The target is an HNH endonuclease from Colwelliaceae, possibly a single domain of the protein. Its site is a largely helical surface bordered by loops, and the binder is a nanobody (VHH).

Target sequence: MTEHKNFVEIPFQYRYQCWFCAEPAADAFTFPDQHHIVLDCQHPKLTIPSCVECTDMAKQAAVDSIWQVQRQVKKALMKKYQKDLAIGLNWTEEALANAGFEGGNFAGFQKSAWFMYQVAKARLNFMGWPLVVDGIDVVTEEGRNDFQFDGVCYPSLEHAIDHFSRTFSLDSGLLKQILAKLGKENFAQAVRICRLYVGATPDEKLQALRTLSS

Starting nanobody: QVQLVETGGGLVQPGGSLRLSCTASGFSSNDYTSNWVRQAPGKGLEWLSGISANGRQISYADSVKGRFTISRDNAKNTLYLQMNSLQPDDTAVYFCAREELAEFSGLSFQQIYWGQGTQVTVSS

This is the structural model for those sequences.
């Protein structure tokens, strides 16, 4: 990048990394750009370092702040890398290591898959750094609807429900109803219960819900 | 304060060799697996090799097994990748990567830290 208009301050430890996801940055993203209606933007124009992929995702966002752009990028990353994220649901690091270290033809593939799961997870978990433009702090928007489970920071509980439902072929409606009864703090239990009813009829699922109501 | 610096890239003929280095500084401990990863033009990241903190557990992707050798020197905080029998499809930016515990918004989790990368070009 030969021009650096409104570039945010970059902490030394992140000097080569994407603000959205921490991967090596080869691009930059400016918000608002010349194609945005800026009447609702509450922060000054700013430019952040970004990877090419997050830049492309950020340009698709039709939102009013860099923080809303960040949320849309995280949703897009989760959707795109759903299969990589599923590795952590189907395996443990120990199970992959034991399958790979003792001489199977899958050894390199399994370690590559585990690493790519770790990369996808790290991209979701990275929240950037506090933004400063021309020595002035850019105020972070209010609270987030993040849902943290098993080391992954999902953009919302709904995204976690969707991810687990796709990974284990669950009825997401049933999972939501089980969670309404058990609470989100019992997410692991809700998933385990919902897995018992994969392929079940609607009547069997209704009976499961009645059992939880007792 | 954390920093990873890759060096040793360059232009090499098919069948040639290069040795890449990655020097780490500012990390809180050496108790991490370190990795080499590459990105060919227009492609995604490809994991190549990993080495445990004590150097005793080493793994390779099938695409480089037998040609590449990972090693580390903890006294110098340096990770190495010896690359032999290089071919044009090994052309890529090569990164070292390691994990560090980080905190954001009150959450603790492992982060992956990357260097800037070093270019390796294999052509006649």
């Amino acid at each position: 990048m030969t021009e650096h208009k409104n570039f945010v301050e970059i902490p030394f430890q992140y000097r080569y990394q994407c603000w959205f996801c921490a991967e090596p940055a080869a691009d930059a993203f400016t918000f608002p750009d010349q194609h945005h209606i800026v009447l609702d933007c509450q922060h000054p124009k700013l430019t952040i370092p970004s990877c090419v992929e997050c830049t492309d995702m950020a340009k698709q966002a039709a939102v009013d702040s860099i923080w809303q752009v960040q949320r849309q990028v995280k949703k897009a990353l989760m959707k795109k890398y759903q299969k990589d994220l599923a590795i952590g649901l189907n395996w443990t690091e120990e199970a992959l290591a034991n399958a790979g270290f003792e001489g199977g033809n899958f050894a390199g593939f399994q370690k590559s898959a585990w690493f790519m799961y770790q990369v996808a997870k790290a991209r979701l978990n990275f929240m950037g750094w506090p933004l400063v433009v021309d020595g002035i702090d850019v105020v972070t928007e209010e609270g987030r609807n993040d849902f943290q489970f098993d080391g992954v920071c999902y953009p919302s509980l709904e995204h976690a429900i969707d991810h687990f439902s796709r990974t284990f072929s669950l009825d997401s409606g049933l999972l939501k109803q089980i969670l309404a009864k058990l609470g989100k703090e019992n997410f692991a239990q809700a998933v385990r219960i919902c897995r018992l009813y994969v392929g079940a009829t609607p009547d069997e699922k209704l009976q499961a819900l009645r059992t939880l109501s007792s | 304060q954390v920093q990873l610096v890759e060096t040793g890239g360059g232009l090499v003929q098919p069948g040639g060799s290069l040795r890449l280095s990655c020097t780490a500084s500012g990390f809180s401990s050496n108790d991490y697996t370190s990795n080499w990863v590459r990105q060919a033009p227009g492609k995604g990241l490809e994991w190549l090799s990993g080495i445990s903190a004590n150097g005793r557990q080493i793994s390779y992707a099938d695409s480089v097994k037998g040609r590449f050798t990972i090693s580390r020197d903890n006294a110098k905080n340096t990770l190495y990748l010896q690359m032999n029998s290089l071919q044009p499809d090994d052309t890529a930016v090569y990164f070292c990567a390691r994990e560090e515990l980080a905190e954001f918004s009150g959450l603790s989790f492992q982060q992956i830290y990357w260097g800037q990368g070093t270019q390796v070009t294999v052509s006649s």

All structures and binding effects described here are computed rather than measured. Numbering is sequential along each chain and follows no antibody scheme.

Initially, binder Asn35, Val37, Trp47 and Trp114 surround target Phe115, while the nanobody's third complementarity-determining region (CDR3) reaches target Gln118, Ala122, Asn125 and Gln148. Each mutant is built from and compared with the reference, the best design so far. Substituted residues are always the binder's, and their contact partners the target's.

## Mutant 1

Ala97→Ser/Glu99→Leu/Phe104→Leu alters CDR3, where Ala97 grazes Phe115, Glu99 hydrogen-bonds to Gln118 and Phe104 rests on Met127. With these installed, the nanobody is predicted to be an inferior binder. No reliable pose emerges, though losing the hydrogen bond may contribute.

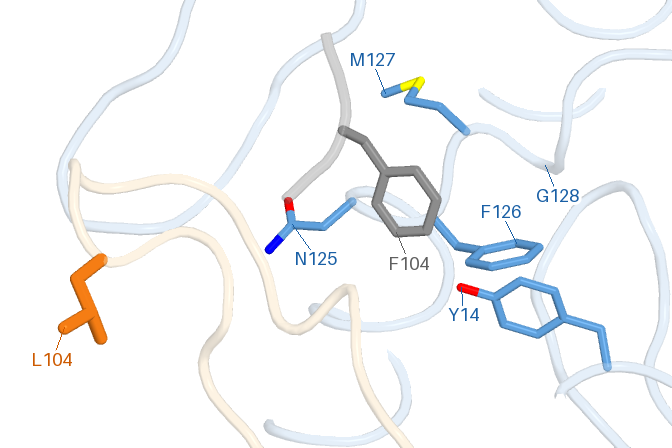
Phe104→Leu is overlaid on the reference pose, with the old side chain gray, the new one orange and target residues, including Asn125, Phe126 and Met127, blue. Here and below, any dashes link polar atoms that lie close in one sampled model; only those that persist from model to model count as bonds in the text.

## Mutant 2

Phe104→His/Tyr113→Arg replaces the ring against Met127 and a CDR3 tyrosine with no steady partner. In silico, the pair should lower affinity. The mutant cannot be placed confidently, so the cause is unresolved.

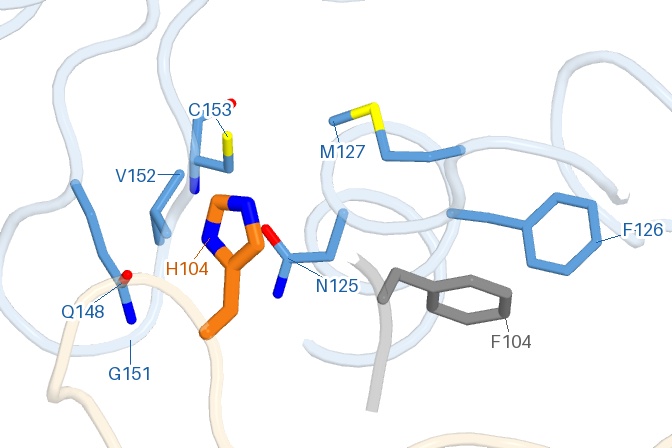
Phe104→His is overlaid on the reference pose near target Asn125, Met127 and Gln148.

## Mutant 3

Glu99→Leu/Gln111→Trp replaces the hydrogen-bond partner of Gln118 and enlarges a CDR3 residue that brushes Ala122, Asn125 and Phe126. Predicted affinity is lower than the reference's, with no dependable pose. Leu99 recurs from mutant 1 but is never tested alone.

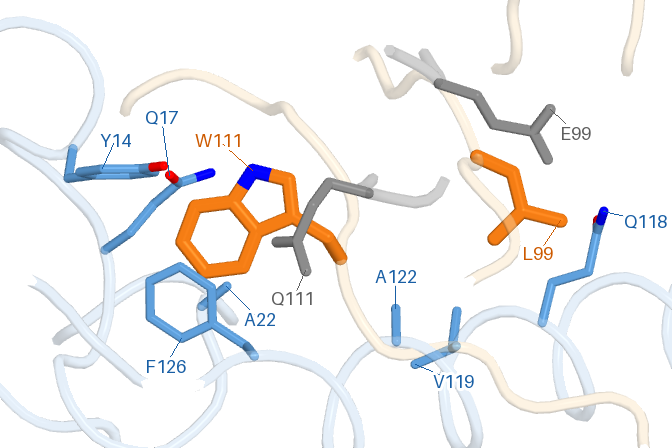
Glu99→Leu/Gln111→Trp is overlaid on the reference pose near target Gln118, Ala122 and Phe126.

## Mutant 4

In CDR3, Leu107→Gly/Ser108→Thr changes a leucine lying against Gln148 and a serine without steady contacts. This mutant is the stronger predicted binder and becomes the reference. Neither new residue holds a contact, so the benefit may come from glycine letting the loop bend differently.

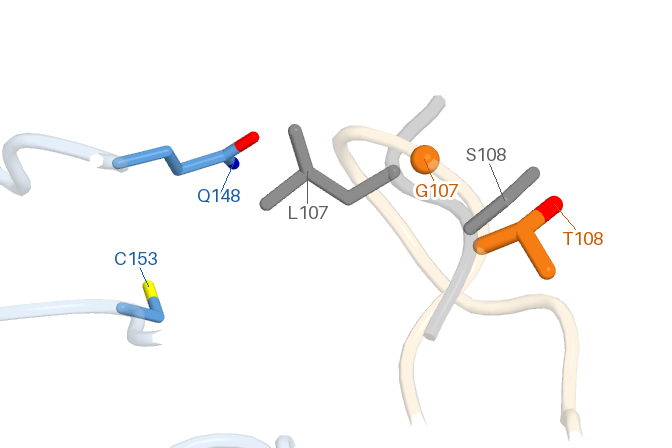
Leu107→Gly/Ser108→Thr appears with target Gln148 and Cys153.

## Mutant 5

Phe104→Tyr/Phe109→Tyr/Tyr113→Phe exchanges CDR3 aromatics. Phe104 now lies against Asn125, Phe126 and Met127, Phe109 meets Asn125, Gln148 and Gly151, and Tyr113 grazes Gln17. With these installed, the nanobody is predicted to be an equivalent binder, and the reference stands. Tyr104 loses Met127, while Tyr109 trades its packing for a hydrogen bond to Gln148, changes that may offset each other.

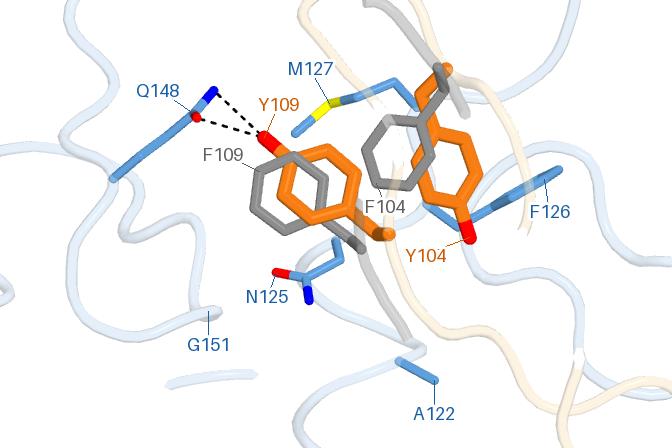
Phe104→Tyr/Phe109→Tyr appears with target Asn125, Phe126, Met127 and Gln148.

## Mutant 6

Ser59→Asp/Ser105→Tyr changes a CDR2 serine against Lys111 and a CDR3 serine skimming Arg144 and Gln148. In silico, the pair should leave affinity about the same, and it is not kept. Asp59 meets Lys111 without an evident salt bridge, and Tyr105 gains packing against Met127 and Arg144 with no apparent net benefit.

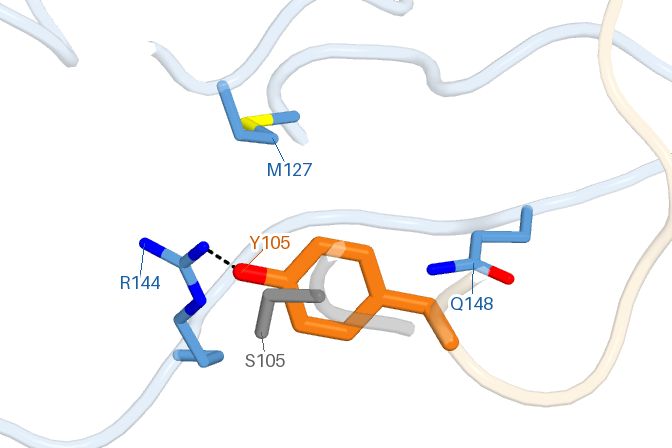
Ser105→Tyr appears with target Met127, Arg144 and Gln148, with the old binder overlaid on the new pose.

## Mutant 7

Phe109→Ile/Gln110→Gly/Ile112→Glu replaces the ring against Asn125, Gln148 and Gly151, a glutamine hydrogen-bonded to Lys121, and an isoleucine seated on Gln118, Val119 and Ala122. Computed affinity is far lower than the reference's, and no trustworthy pose results. Burying a charge against valine and alanine is plausibly costly, although all three substitutions disturb existing contacts.

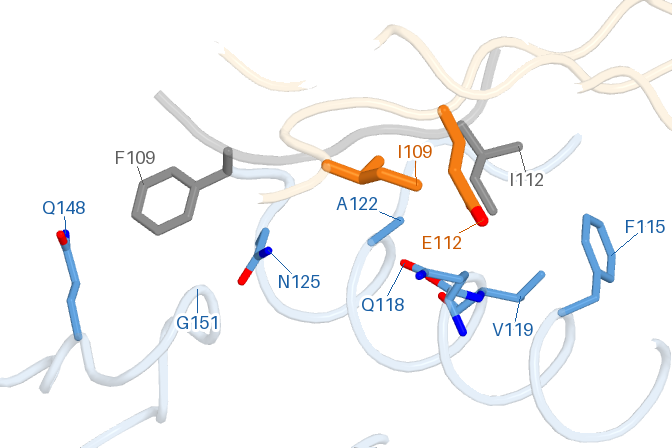
Phe109→Ile/Ile112→Glu is overlaid on the reference pose near target Val119, Ala122, Asn125 and Gln148.

## Mutant 8

Leu101→Glu/Gln110→Val/Gln111→Leu changes a CDR3 leucine with no steady partner, the glutamine bonded to Lys121 and the glutamine now against Phe126. The mutant is modelled as the stronger binder and becomes the reference. Leu111 covers Asn125 and Phe126, Val110 brushes Ala122 and Asn125, and Glu101 stays free. Nonpolar packing may outweigh losing both the hydrogen bond and binder Asp62's contact with Asn105.

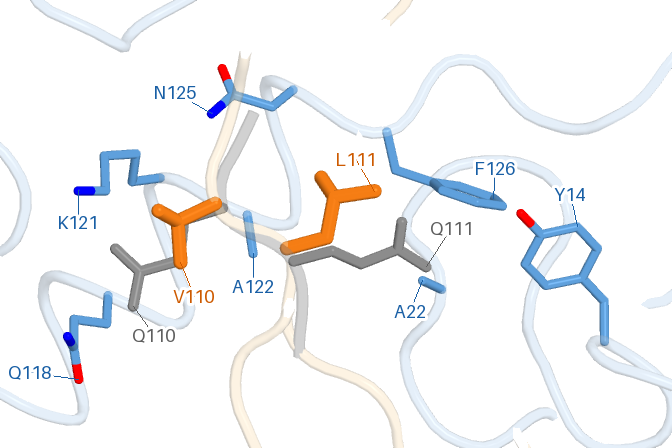
Gln110→Val/Gln111→Leu appears with target Lys121, Ala122, Asn125 and Phe126.

## Mutant 9

Ser59→Glu/Phe109→Asn/Val110→Leu changes the serine against Lys111, the ring against Asn125, Gln148 and Gly151, and the valine brushing Ala122 and Asn125. With these installed, the nanobody is expected to be an inferior binder. Glu59 meets Ala107 and Lys111, Asn109 hydrogen-bonds to Asn125, and Leu110 reaches Gln118. However, binder Leu111 loses its packing and binder Trp114 its backbone hydrogen bond to Gln17, which may cost more than the new contacts return.

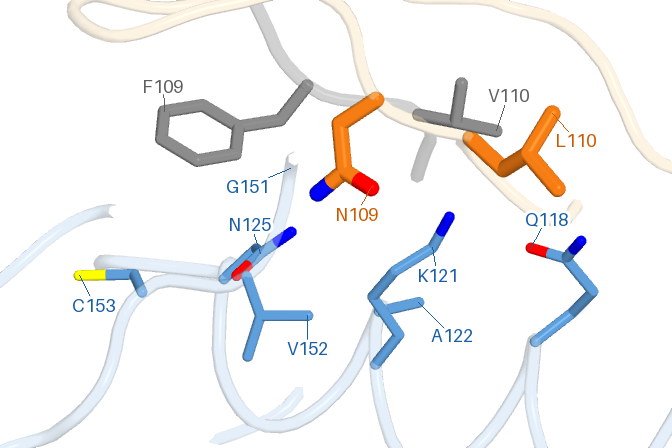
Phe109→Asn/Val110→Leu appears with target Gln118, Asn125 and Gly151.

## Mutant 10

Ala102→Ser/Gly107→Pro/Phe109→Tyr alters a CDR3 alanine without steady contacts, the glycine grazing Gln148 and the ring against Asn125, Gln148 and Gly151. In silico, the set should lower affinity sharply. The pose is uncertain, but because mutant 5 tolerates Tyr109, proline's restriction of the backbone is a likelier cause.

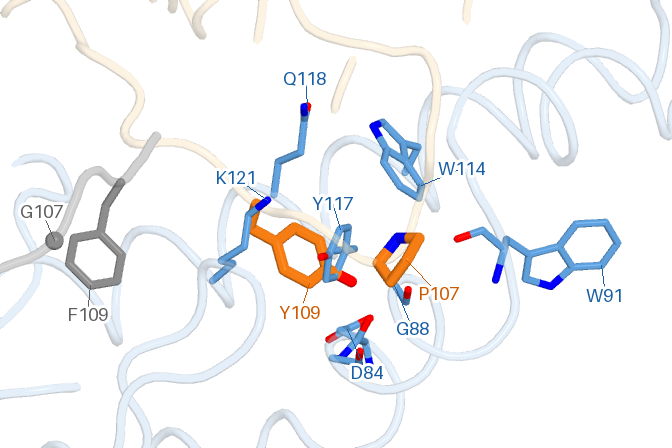
Gly107→Pro/Phe109→Tyr is overlaid on the reference pose, with target Trp91, Trp114, Tyr117 and Lys121 drawn.

## Mutant 11

Asn35→Ala/Gly107→Leu shortens a CDR1 residue against Phe115 and restores leucine where glycine skims Gln148. Predicted affinity is far below the reference's, with no reliable placement. Reduced packing around Phe115, a less flexible CDR3, or both could be responsible.

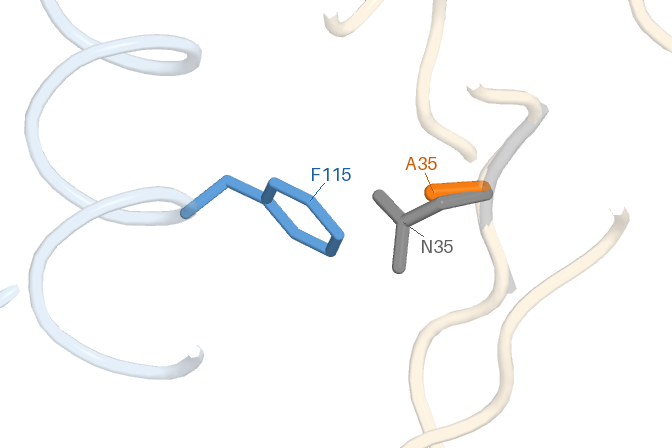
Asn35→Ala is overlaid on the reference pose beside target Phe115.

## Mutant 12

Arg56→Asn/Phe109→Arg/Leu111→Val changes a free CDR2 arginine, the ring against Asn125, Gln148 and Gly151, and the leucine on Asn125 and Phe126. This mutant is the weaker predicted binder. Arg109 only grazes Asn125, and neither Asn56 nor Val111 holds a contact. Binder Phe104 loses Asn125, and binder Trp114 loses its bond to Gln17. New packing of binder Glu99 against Phe115 and Val110 against Gln118 apparently cannot compensate.

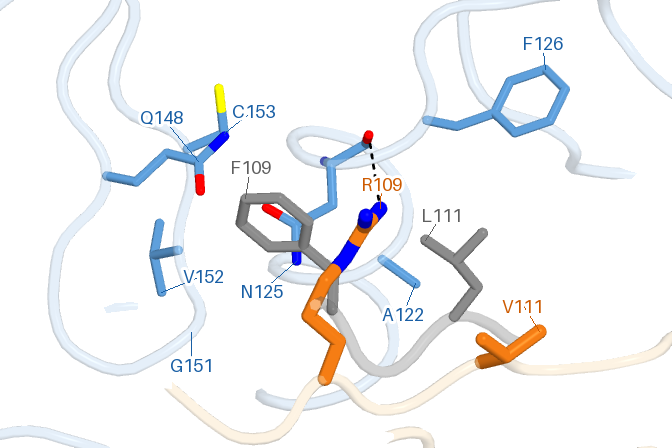
Phe109→Arg/Leu111→Val appears with target Asn125, Phe126, Gln148 and Gly151.

## Mutant 13

Ile58→Thr/Glu99→Val/Ser105→Asn/Phe109→Tyr spans CDR2 and CDR3. Ile58 has no steady partner, Glu99 hydrogen-bonds to Gln118, Ser105 makes a backbone hydrogen bond with Gln148, and Phe109 meets Asn125, Gln148 and Gly151. With these installed, the nanobody is predicted to be a superior binder and becomes the reference.

The pose shifts: Val99 sits against Phe115 and Gln118, Asn105 brushes His163 and Thr167, Tyr109 rests on Asn125, and Thr58 stays free. Binder Glu101 now hydrogen-bonds to Gln118, Asp62 regains Asn105, Phe104 trades Asn125 for Asp150, and Leu111 disengages. Valine may add nonpolar packing while Glu101 takes over the polar role, but no substitution is isolated.

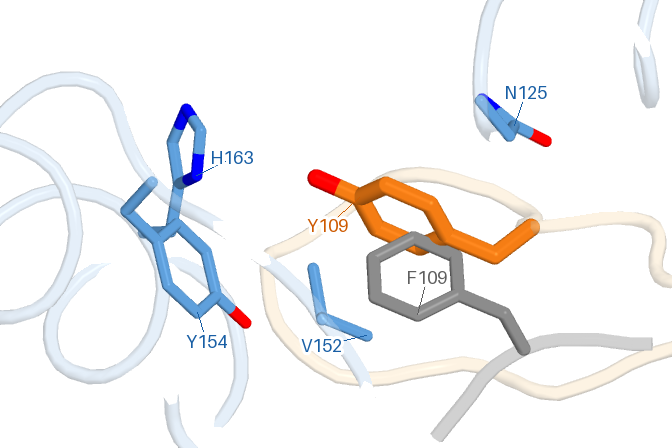
Phe109→Tyr appears with target Asn125, Val152, Tyr154 and His163, with the old binder overlaid on the new pose.

## Mutant 14

Asn35→Leu/Ser59→Trp places hydrophobic side chains at positions touching Phe115 and Lys111, respectively. In silico, the pair should greatly lower affinity. Crowding is plausible, though there is no dependable pose to confirm it.

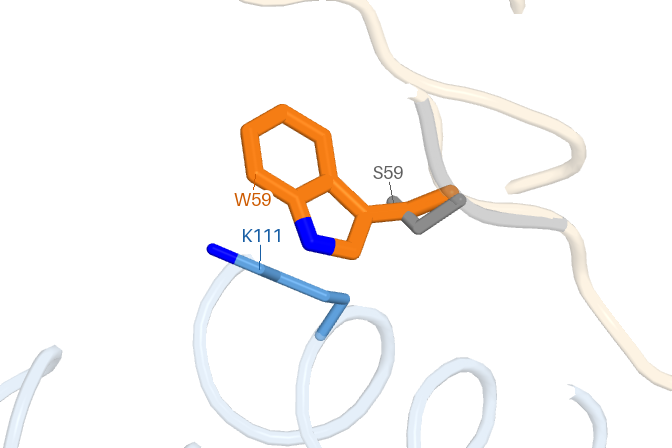
Ser59→Trp is overlaid on the reference pose beside target Lys111.

## Mutant 15

Gly106→Asp/Val110→Pro changes a free CDR3 glycine and a valine that now lies against Gln118, Lys121 and Ala122, with a backbone hydrogen bond to Asn125. Modelled affinity is lower than the reference's. In a shifted pose, Asp106 has no steady partner, Pro110 keeps only Gln118 and Lys121, and binder Gln3 and Phe104 lose Phe12 and Asp150, respectively. Proline's rigid backbone, which lacks an amide hydrogen, may explain the missing bond.

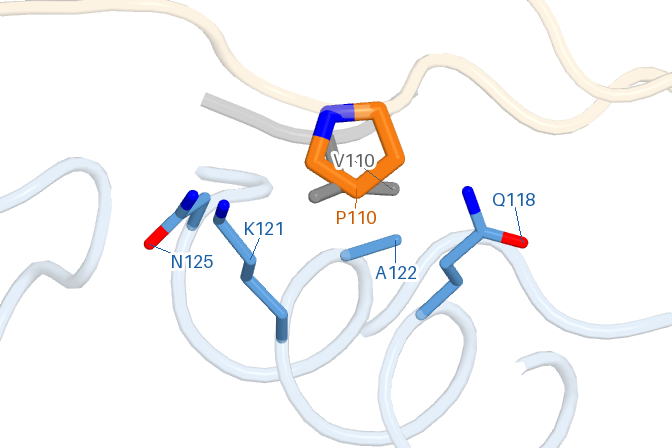
Val110→Pro appears with target Gln118, Lys121, Ala122 and Asn125.

## Mutant 16

Ser28→Thr/Thr33→Glu/Leu111→Thr changes two CDR1 residues and one in CDR3, all currently without steady contacts. The mutant is the stronger predicted binder and becomes the reference. Neither threonine engages the target, and Glu33 lies near the like-charged Glu93. Binder Trp114 gains packing against Phe115, while Phe104 loses Asp150. These contacts do not clearly explain the gain.

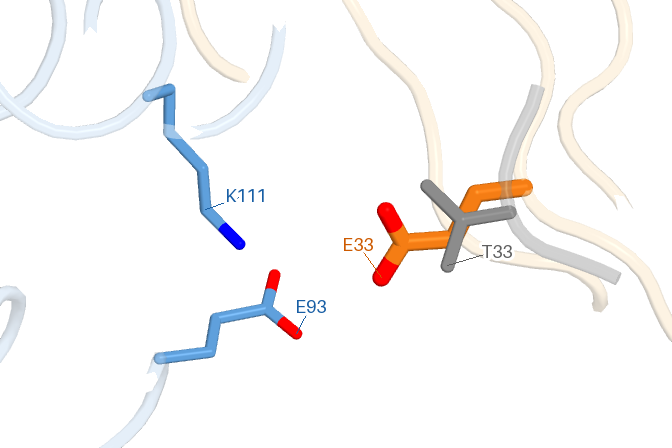
Thr33→Glu appears with target Glu93 and Lys111.

## Mutant 17

Glu33→Tyr/Ala97→Tyr/Gly106→His/Gly107→Tyr enlarges the glutamate near Glu93, the alanine against Phe115 and two glycines grazing Asp150, the second also Gly151. With these installed, the nanobody is predicted to be a far inferior binder. The pose shifts: Tyr33 skims Lys111, Tyr97 meets Phe115, His106 brushes Phe168, and Tyr107 hydrogen-bonds to Asn125 and rests on Thr167. Binder Asn35 and Val99 lose Phe115, and Ser59 loses Lys111, suggesting that the added bulk displaces central contacts.

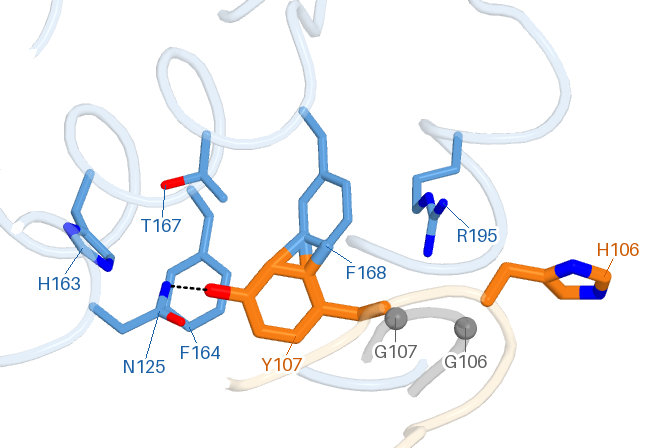
Gly106→His/Gly107→Tyr appears with target Asn125, Thr167 and Phe168, with the old binder overlaid on the new pose.

## Final design and target preferences

Mutant 16, which also inherits from mutants 4, 8 and 13, is the best design overall. It is predicted to bind far better than the starting nanobody, and its interface is modelled with moderate confidence.

Final sequence: QVQLVETGGGLVQPGGSLRLSCTASGFTSNDYESNWVRQAPGKGLEWLSGISANGRQTSYADSVKGRFTISRDNAKNTLYLQMNSLQPDDTAVYFCARVEEAEFNGGTYVTIYWGQGTQVTVSS

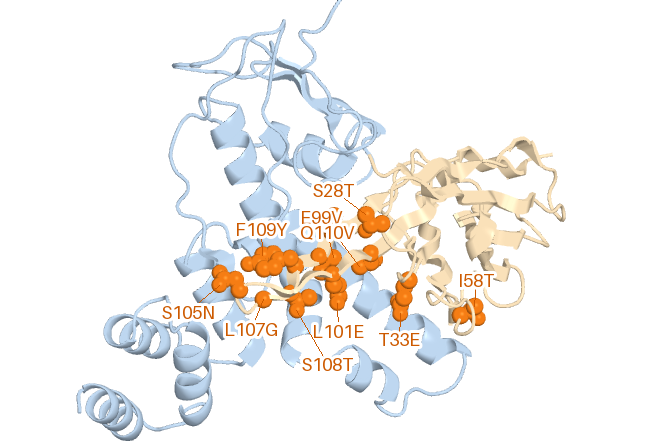
The final complex shows the target in pale blue and the binder in pale orange, with side chains that differ from the start as orange spheres.

Because every mutant combines substitutions, preferences at single positions are inferences. The predictions favor enclosing target Phe115 with binder framework residues Val37, Trp47 and Trp114 and the compact Asn35, Ala97 and Val99. Along the same target helix, they favor nonpolar binder residues Val110 and Ile112 around target Ala122, and a hydrogen-bond partner for target Gln118, finally supplied by binder Glu101. Elsewhere on the binder, they favor glycine at 107, an aromatic ring at 109 and a small residue at 59.

They disfavor combinations that replace binder Asn35, add bulk at 59, 97 or 107, put proline at 107 or 110, or introduce charge at 109 or 112. New peripheral contacts appear to be worth little when they cost the packing around target Phe115.